A histidine on one of the target's helices sits in the middle of our site, with a tyrosine one turn along and a short loop alongside. The target is an EthD domain-containing protein from Alphaproteobacteria, possibly just one domain of it, and the binder is a nanobody. The structures are modeled, so every effect on binding that follows is a prediction, not a measurement.

Here is the target: MIKVISMLKRRADITHQHFSDYWYNIHAPLGNRIAPADALSARYVQNHALTMKGGGEAPYDAVAELYFEDMAAMKRWTDWYHSEAGKPLRDDELNFMDVSQRVIVVTDERVMRDNLTERLAALKGASK

And here is the starting nanobody: EVQLVESGGGLVQAGGSLRLSCVASGIISDKNAMAWYRQPPGNERDWVATIYREIELYADSVKGRFTVSRDNAKNTLYLQMNSLEPEDTATYYCWDIRKGIWGQGTLVTVSS

Predicted starting complex, target first:
Amino acid sequence: MIKVISMLKRRADITHQHFSDYWYNIHAPLGNRIAPADALSARYVQNHALTMKGGGEAPYDAVAELYFEDMAAMKRWTDWYHSEAGKPLRDDELNFMDVSQRVIVVTDERVMRDNLTERLAALKGASK
Amino acid sequence: EVQLVESGGGLVQAGGSLRLSCVASGIISDKNAMAWYRQPPGNERDWVATIYREIELYADSVKGRFTVSRDNAKNTLYLQMNSLEPEDTATYYCWDIRKGIWGQGTLVTVSS
């Protein structure tokens, strides 16, 4: 399993809220509509930076996570993304993000503990 | 060369309504994202609303009170503002996101 992690920064001339809403409601749905099914990641997660008390502006506005079964699956995505067919998605990035500040890391995820599902279930049951 | 001209600002009492217009000298395509921003006195520009194709986005502070729309045949972007509050007092700008072009702005003053 391969996870591609991307750190995203908004354009200097838009607000964080504008970036966040554009990414979730316009950009990601566009990608889902125009990419071939065999090029899409198995899981796509958006992480939107929160405003923390006493903290300044976060260094990035968002972290994107794309999950692929293997390197071949990832290659189908990257080949499509860089092709002429992927150009509408690449062009739309310019409407909300500063592509010059994007950082991409291809990773091998290693889970060291996973109690989240159990603990969320316990919390939900305790509040009832 | 595309130029954007806002109009429809003015003085209005709290609870009132205004409709802002933004006329483009060139073609407004539904493939271009268009936005409204506002600048309160002495503050930075804040995002208000965006329209892209049939999708409308709103800042939380205006959701349910403001409506963005456009008429491609007239090359015009609209902002319908209802239930205005003194905090809505600002110069309102339309913006062609792809081209990076701002209008001159129209002043809205909401009195309490």
């Amino acid at each position: 399993m391969i996870k591609v992690i991307s750190m995203l920064k908004r354009r200097a001339d838009i607000t964080h809220q504008h970036f966040s809403d554009y990414w979730y409601n316009i950009h990601a749905p566009l990608g889902n509509r125009i990419a071939p099914a065999d090029a899409l990641s198995a899981r796509y997660v958006q992480n939107h930076a929160l405003t923390m008390k006493g903290g300044g502006e976060a260094p990035y506005d968002a972290v994107a996570e794309l999950y692929f079964e293997d390197m071949a699956a990832m290659k189908r995505w990257t080949d499509w993304y860089h092709s002429e067919a992927g150009k509408p998605l690449r062009d739309d990035e310019l409407n909300f993000m500063d592509v010059s500040q994007r950082v991409i890391v291809v990773t091998d995820e290693r889970v060291m503990r996973d109690n989240l599902t159990e603990r969320l279930a316990a919390l939900k049951g305790a509040s009832k | 060369e595309v130029q954007l001209v806002e109009s429809g600002g003015g003085l209005v009492q709290a609870g009132g309504s205004l409709r802002l217009s933004c006329v483009a000298s060139g073609i407004i395509s539904d493939k271009n994202a268009m936005a409204w921003y506002r600048q309160p006195p002495g503050n930075e520009r804040d995002w208000v609303a965006t329209i892209y194709r049939e999708i409308e986005l709103y800042a939380d502070s205006v959701k349910g009170r403001f409506t963005v729309s456009r008429d491609n045949a007239k090359n015009t972007l609209y902002l319908q503002m209802n239930s205005l509050e003194p905090e809505d007092t600002a110069t309102y700008y339309c913006w062609d996101i792809r081209k990076g072009i701002w209008g001159q702005g129209t002043l809205v003053t909401v009195s309490s």

We number sequentially along each chain, without an antibody scheme, and every substitution is in the binder. The histidine is the target's H18. The binder's framework residue Y37 hydrogen-bonds to it and to the backbone of the target's T15, while framework W47 lies against the same helix. CDR2 covers the target from H18 to I26, and CDR3 reaches both the loop around R11 and the helix carrying N95.

Our first design combines Y58L and A59T in CDR2 with R98L in CDR3. Y58 and A59 only graze the target's D21 and Q17, while R98 hydrogen-bonds to its N95. The design ranks lower, and its placement on the target becomes uncertain. Losing the arginine's hydrogen bond may matter, but we cannot separate the three substitutions.

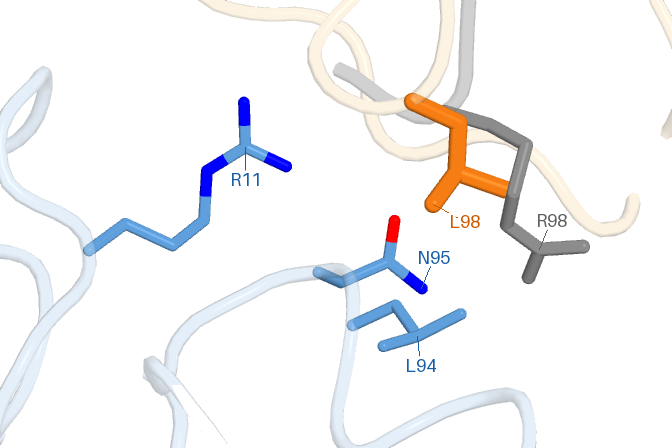
R98L near the target's R11, L94 and N95, with the old side chain in gray, the new one in orange and target residues in blue. Dashes in these pictures mark polar contacts in a single prediction; the discussion ignores those that don't recur across predictions.

Next comes Y52N, replacing a CDR2 ring that rests on the target's I26. This is expected to reduce affinity, and no dependable binding geometry emerges. A short, polar asparagine is probably a poor cover for a hydrophobic isoleucine.

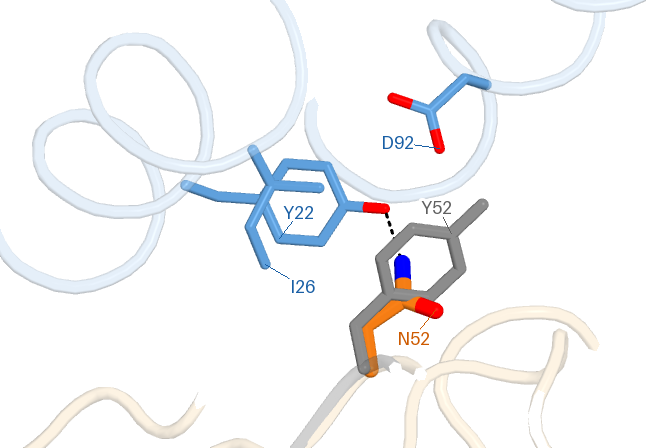
Y52N beside the target's Y22, I26 and D92.

Now take I97D in CDR3. The isoleucine leans on the target's N95, and its backbone hydrogen-bonds to the target's R11. The design ranks far lower, with no clear docking position. Aspartate keeps the backbone atoms, so the likely trouble is a charge where a nonpolar side chain used to fit.

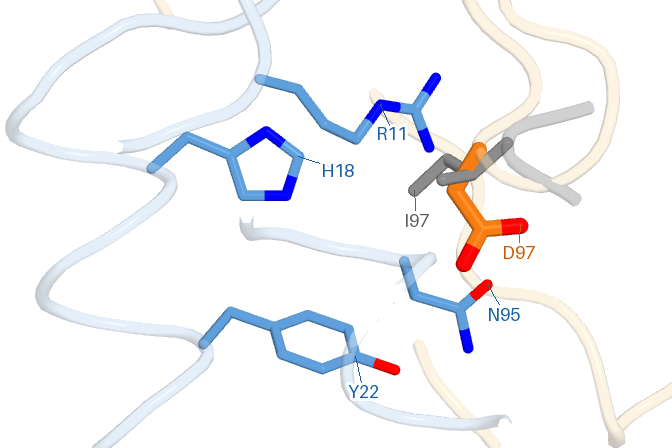
I97D among the target's R11, H18, Y22 and N95.

T50I, Y52H and R98D arrive together. T50, in CDR2, hydrogen-bonds to the target's H18, Y52 covers its I26, and R98 bonds to its N95. Predicted affinity falls sharply, and the arrangement of the complex is unresolved. Removing a hydroxyl, shrinking a ring and reversing a charge could each contribute.

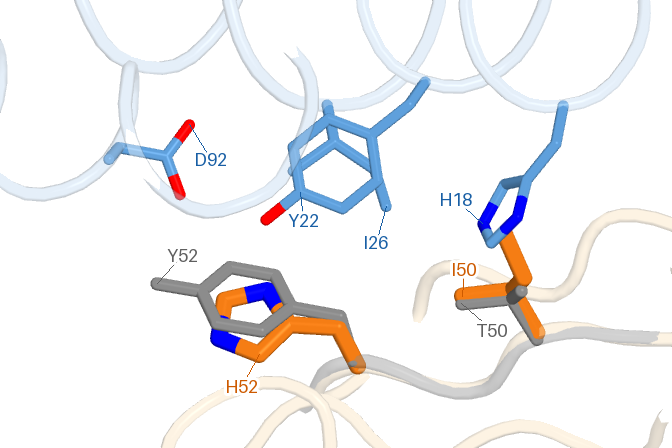
Y52H and T50I, laid onto the earlier design's pose, with the target's H18, Y22, I26 and D92.

E56T changes a CDR2 glutamate that makes no lasting contact with the target. This design ranks higher and becomes the running best. The threonine makes no lasting contact either, so the contacts do not explain the gain. Perhaps it helps to shed a negative charge near a site rich in aspartates.

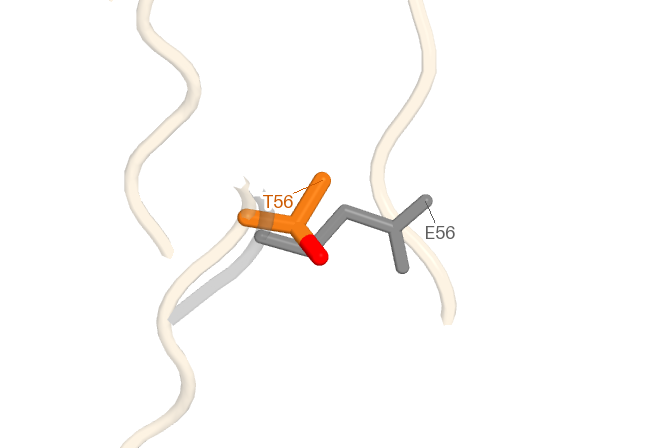
E56T, with no target residue close enough to be drawn.

On that background we try Y52F, I55M and W95M. In CDR2, Y52 and I55 both touch the target's I26, and in CDR3, W95 spreads over its R11, D13 and I14. The combination is expected to enhance affinity greatly, and all three carry forward. F52 and M55 still meet I26, the binder's M95 touches only D13, and its Y37 now packs against the target's I14 and T15. A slimmer residue at 95 may let that loop settle against the framework, though no substitution can take the credit alone.

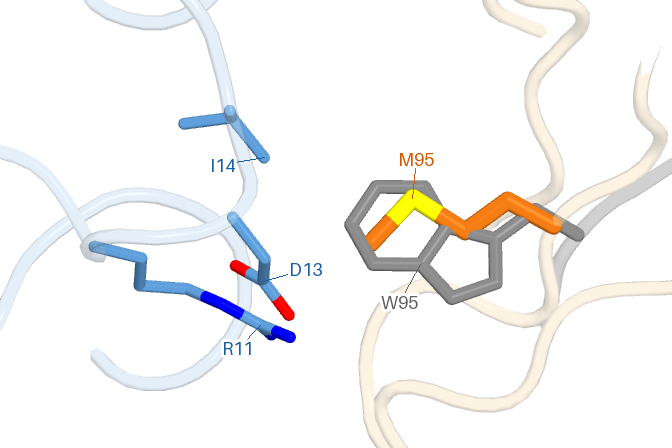
W95M facing the target's R11, D13 and I14.

Then we have F52Y, L57R and G100V. F52 sits on the target's I26, L57 in CDR2 lies across its D21, Y22, N25 and I26, and G100 in CDR3 just brushes its R11 and D13. The result ranks far below the running best. Y52 keeps I26, while R57 forms a salt bridge with D21 and touches N25 but gives up Y22 and I26. V100 presses on D13, and the binder's M95 and Y37 lose D13 and I14, respectively. The new salt bridge apparently cannot make up for the rest.

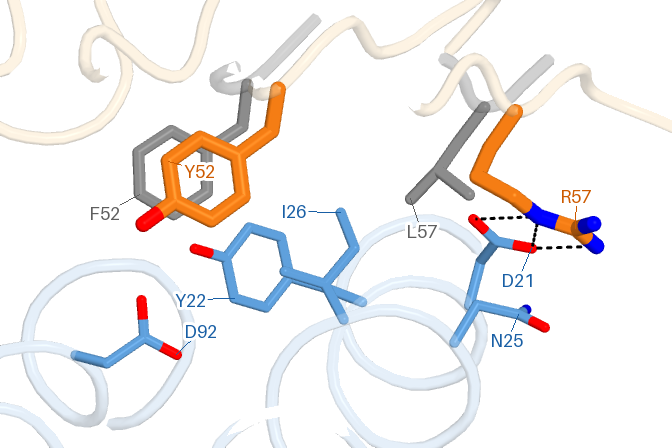
L57R and F52Y with the target's D21, Y22, N25, I26 and D92.

G100D alone puts an acid in place of that glycine at the fringe of the target's R11 and D13. It is expected to reduce affinity severely, and the binder no longer has a well-defined position. Repulsion from D13, or strain in CDR3, may outweigh any attraction to R11.

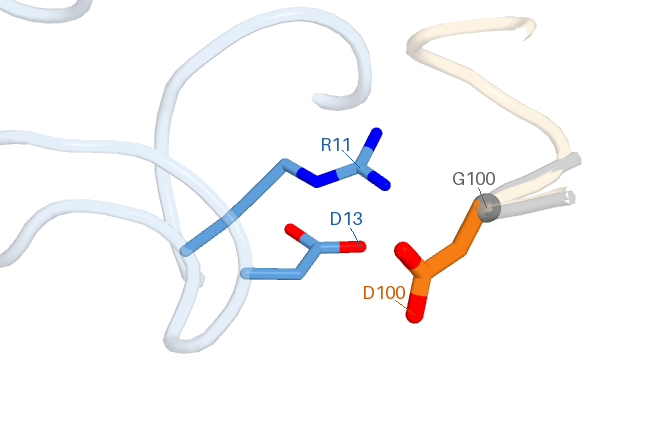
G100D, laid onto the earlier design's pose, near the target's R11 and D13.

With F52K, we exchange the ring on the target's I26 for a long, charged side chain. The design ranks higher, so K52 joins the running best. The lysine still packs against I26 and adds a salt bridge to the target's D92. It seems to do two jobs, with its carbon chain covering the isoleucine and its tip reaching an acid on another helix.

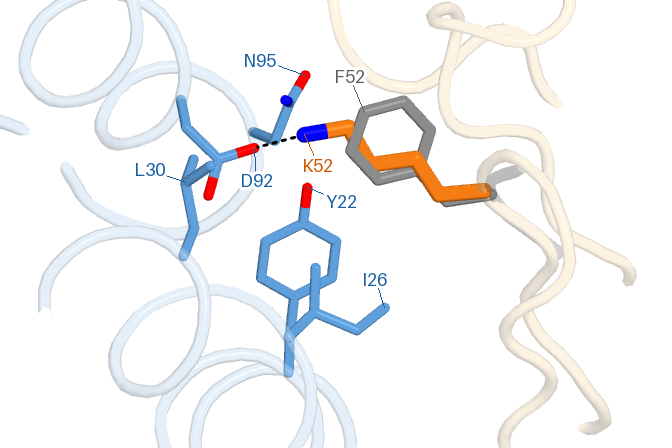
F52K among the target's Y22, I26, L30, D92 and N95.

G100A adds a methyl group where the glycine skims the target's R11 and D13. The ranking is essentially unchanged, and we keep glycine. Alanine touches those residues just as lightly, suggesting room for a small neutral group but little reward for it.

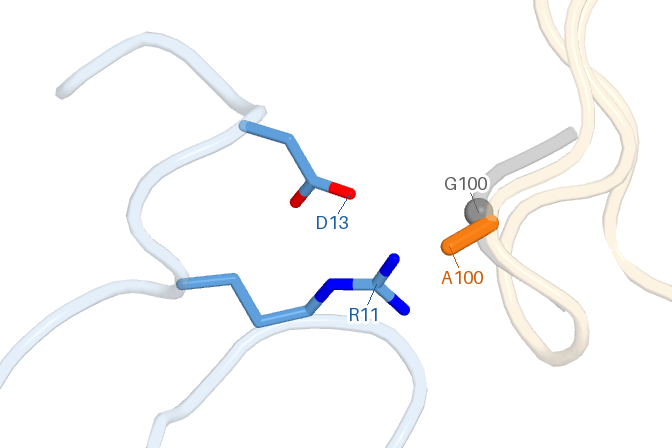
G100A next to the target's R11 and D13.

What about L57F, at the leucine spanning the target's D21, Y22, N25 and I26? It ranks far lower. Yet phenylalanine touches the same residues, and the binder's M95 even picks up the target's I14. The contacts alone do not account for this, although a rigid, flat ring may fit the helix less well than leucine does.

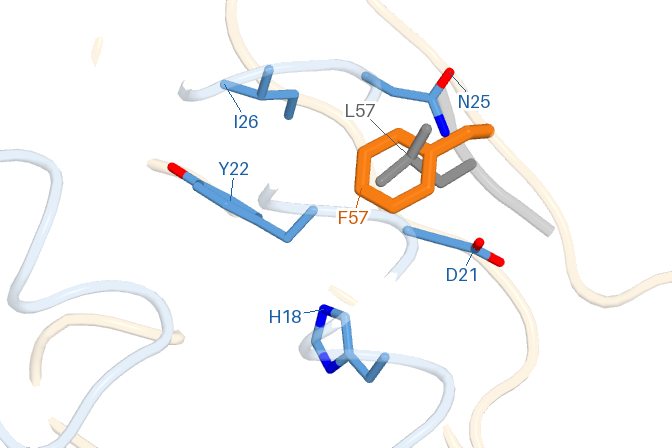
L57F against the target's H18, D21, Y22, N25 and I26.

T50Q lengthens a residue that hydrogen-bonds to the target's H18 and, in the running best, also packs against its Y22. A large loss of affinity is predicted, with no reliable placement of the binder. Glutamine can form hydrogen bonds too, but it is probably too long for this central spot.

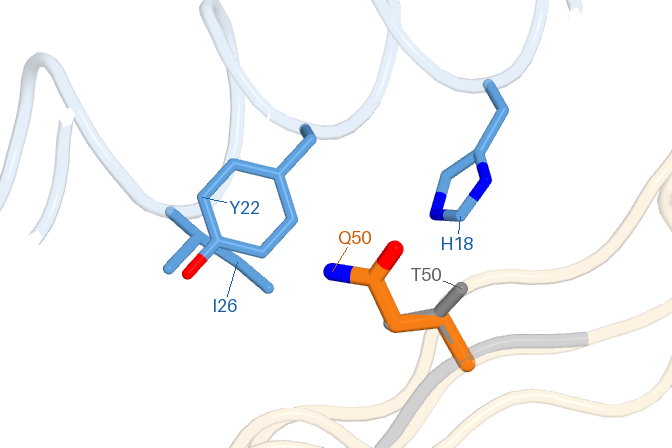
T50Q, laid onto the earlier design's pose, with the target's H18, Y22 and I26.

We turn to T50R, M55V and R98Y together. T50 meets the target's H18 and Y22, M55 meets its I26, and R98 by now rests on its D91 and L94. This design ranks much lower, and how it would dock is unclear. Crowding at position 50 would fit the glutamine result, but the other two substitutions may share the blame.

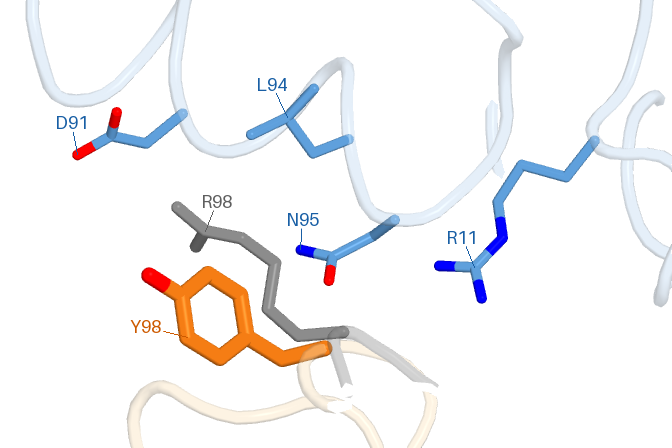
R98Y, laid onto the earlier design's pose, near the target's R11, D91, L94 and N95.

K52L replaces the lysine that touches the target's I26 and pairs with its D92. It is expected to reduce affinity substantially. Leucine keeps the I26 contact and loses the salt bridge, which supports the idea that hydrophobic cover is only part of what lysine offers here.

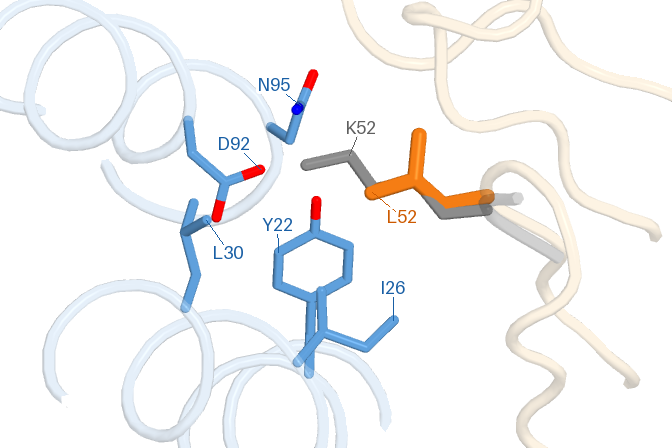
K52L with the target's Y22, I26, L30, D92 and N95.

In L57Y, a ring with a hydroxyl replaces the leucine on the target's D21, Y22, N25 and I26. The design falls well below the running best. Tyrosine hydrogen-bonds to the backbone of N25 but leaves Y22. Elsewhere, the binder's K52 gains a hydrogen bond to Y22 and its M95 reaches I14, while its Y37, T50 and M55 lose their packing on I14, Y22 and I26, respectively. The bulkier ring appears to shift the whole interface.

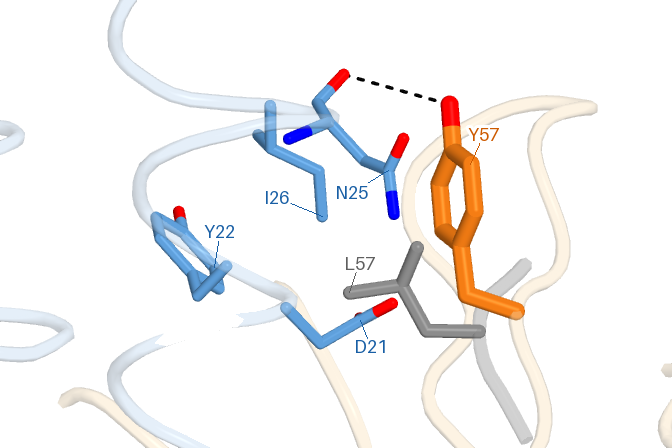
L57Y beside the target's D21, Y22, N25 and I26.

R98D, this time on its own, reverses the charge of the arginine lying on the target's D91 and L94. It ranks far lower. The aspartate loses both contacts and only grazes the target's N95, and a new hydrogen bond from the binder's K52 to the target's Y22 does not compensate. A short acid probably lacks the reach and is repelled by D91.

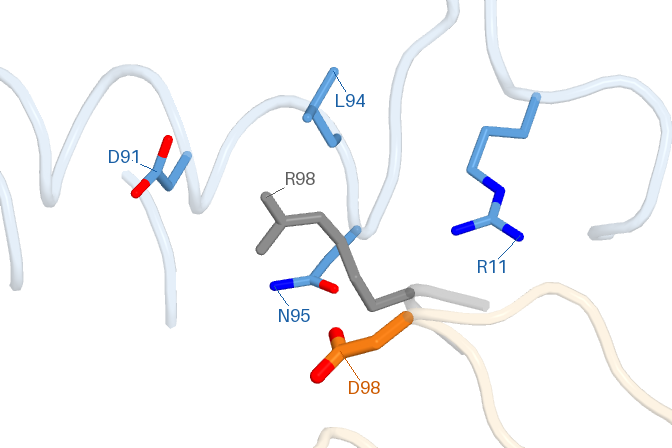
R98D near the target's R11, D91, L94 and N95.

L57A trims the leucine that covers the target's D21, Y22, N25 and I26. This is expected to reduce affinity. Alanine keeps only D21 and N25. The binder's A33 and T50 pick up Y22 and I26, respectively, but T50 loses its hydrogen bond to H18 and Y37 loses I14. The binder seems to shift into the gap at the expense of its central contacts.

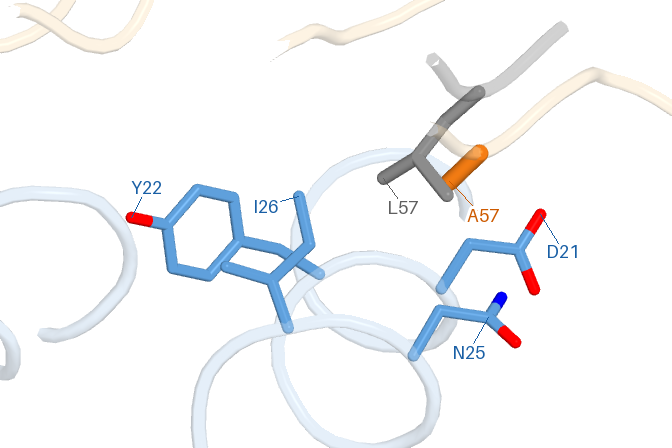
L57A with the target's D21, Y22, N25 and I26.

The best design overall therefore carries Y52K, I55M, E56T and W95M. It ranks far higher than the start, and its interface is predicted with confidence.

Here is its sequence: EVQLVESGGGLVQAGGSLRLSCVASGIISDKNAMAWYRQPPGNERDWVATIKREMTLYADSVKGRFTVSRDNAKNTLYLQMNSLEPEDTATYYCMDIRKGIWGQGTLVTVSS

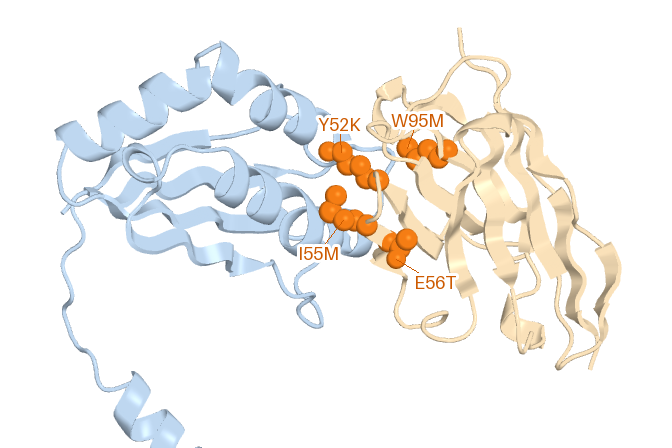
The final complex, with the target in pale blue, the binder in pale orange and the side chains that differ from the start as orange spheres.

So what does this target want from a binder? At its H18, the predictions favor hydrogen bonds from the binder's Y37 and a compact T50, with W47 packed alongside, although those two framework residues are never varied. Along the same helix they favor leucine at 57, over both rings and alanine. At 52 they favor a long, positive side chain that covers the target's I26 and reaches its D92. Threonine is preferred to glutamate at 56, and methionines at 55 and 95 have support only as part of a combination.

In CDR3, the predictions favor a nonpolar I97 with its backbone bonded to the target's R11, an arginine at 98 against its D91 and L94, and glycine or alanine at 100. They argue against acids at 97, 98 and 100, longer side chains at 50, and buying a new polar contact at 57 with the packing already there.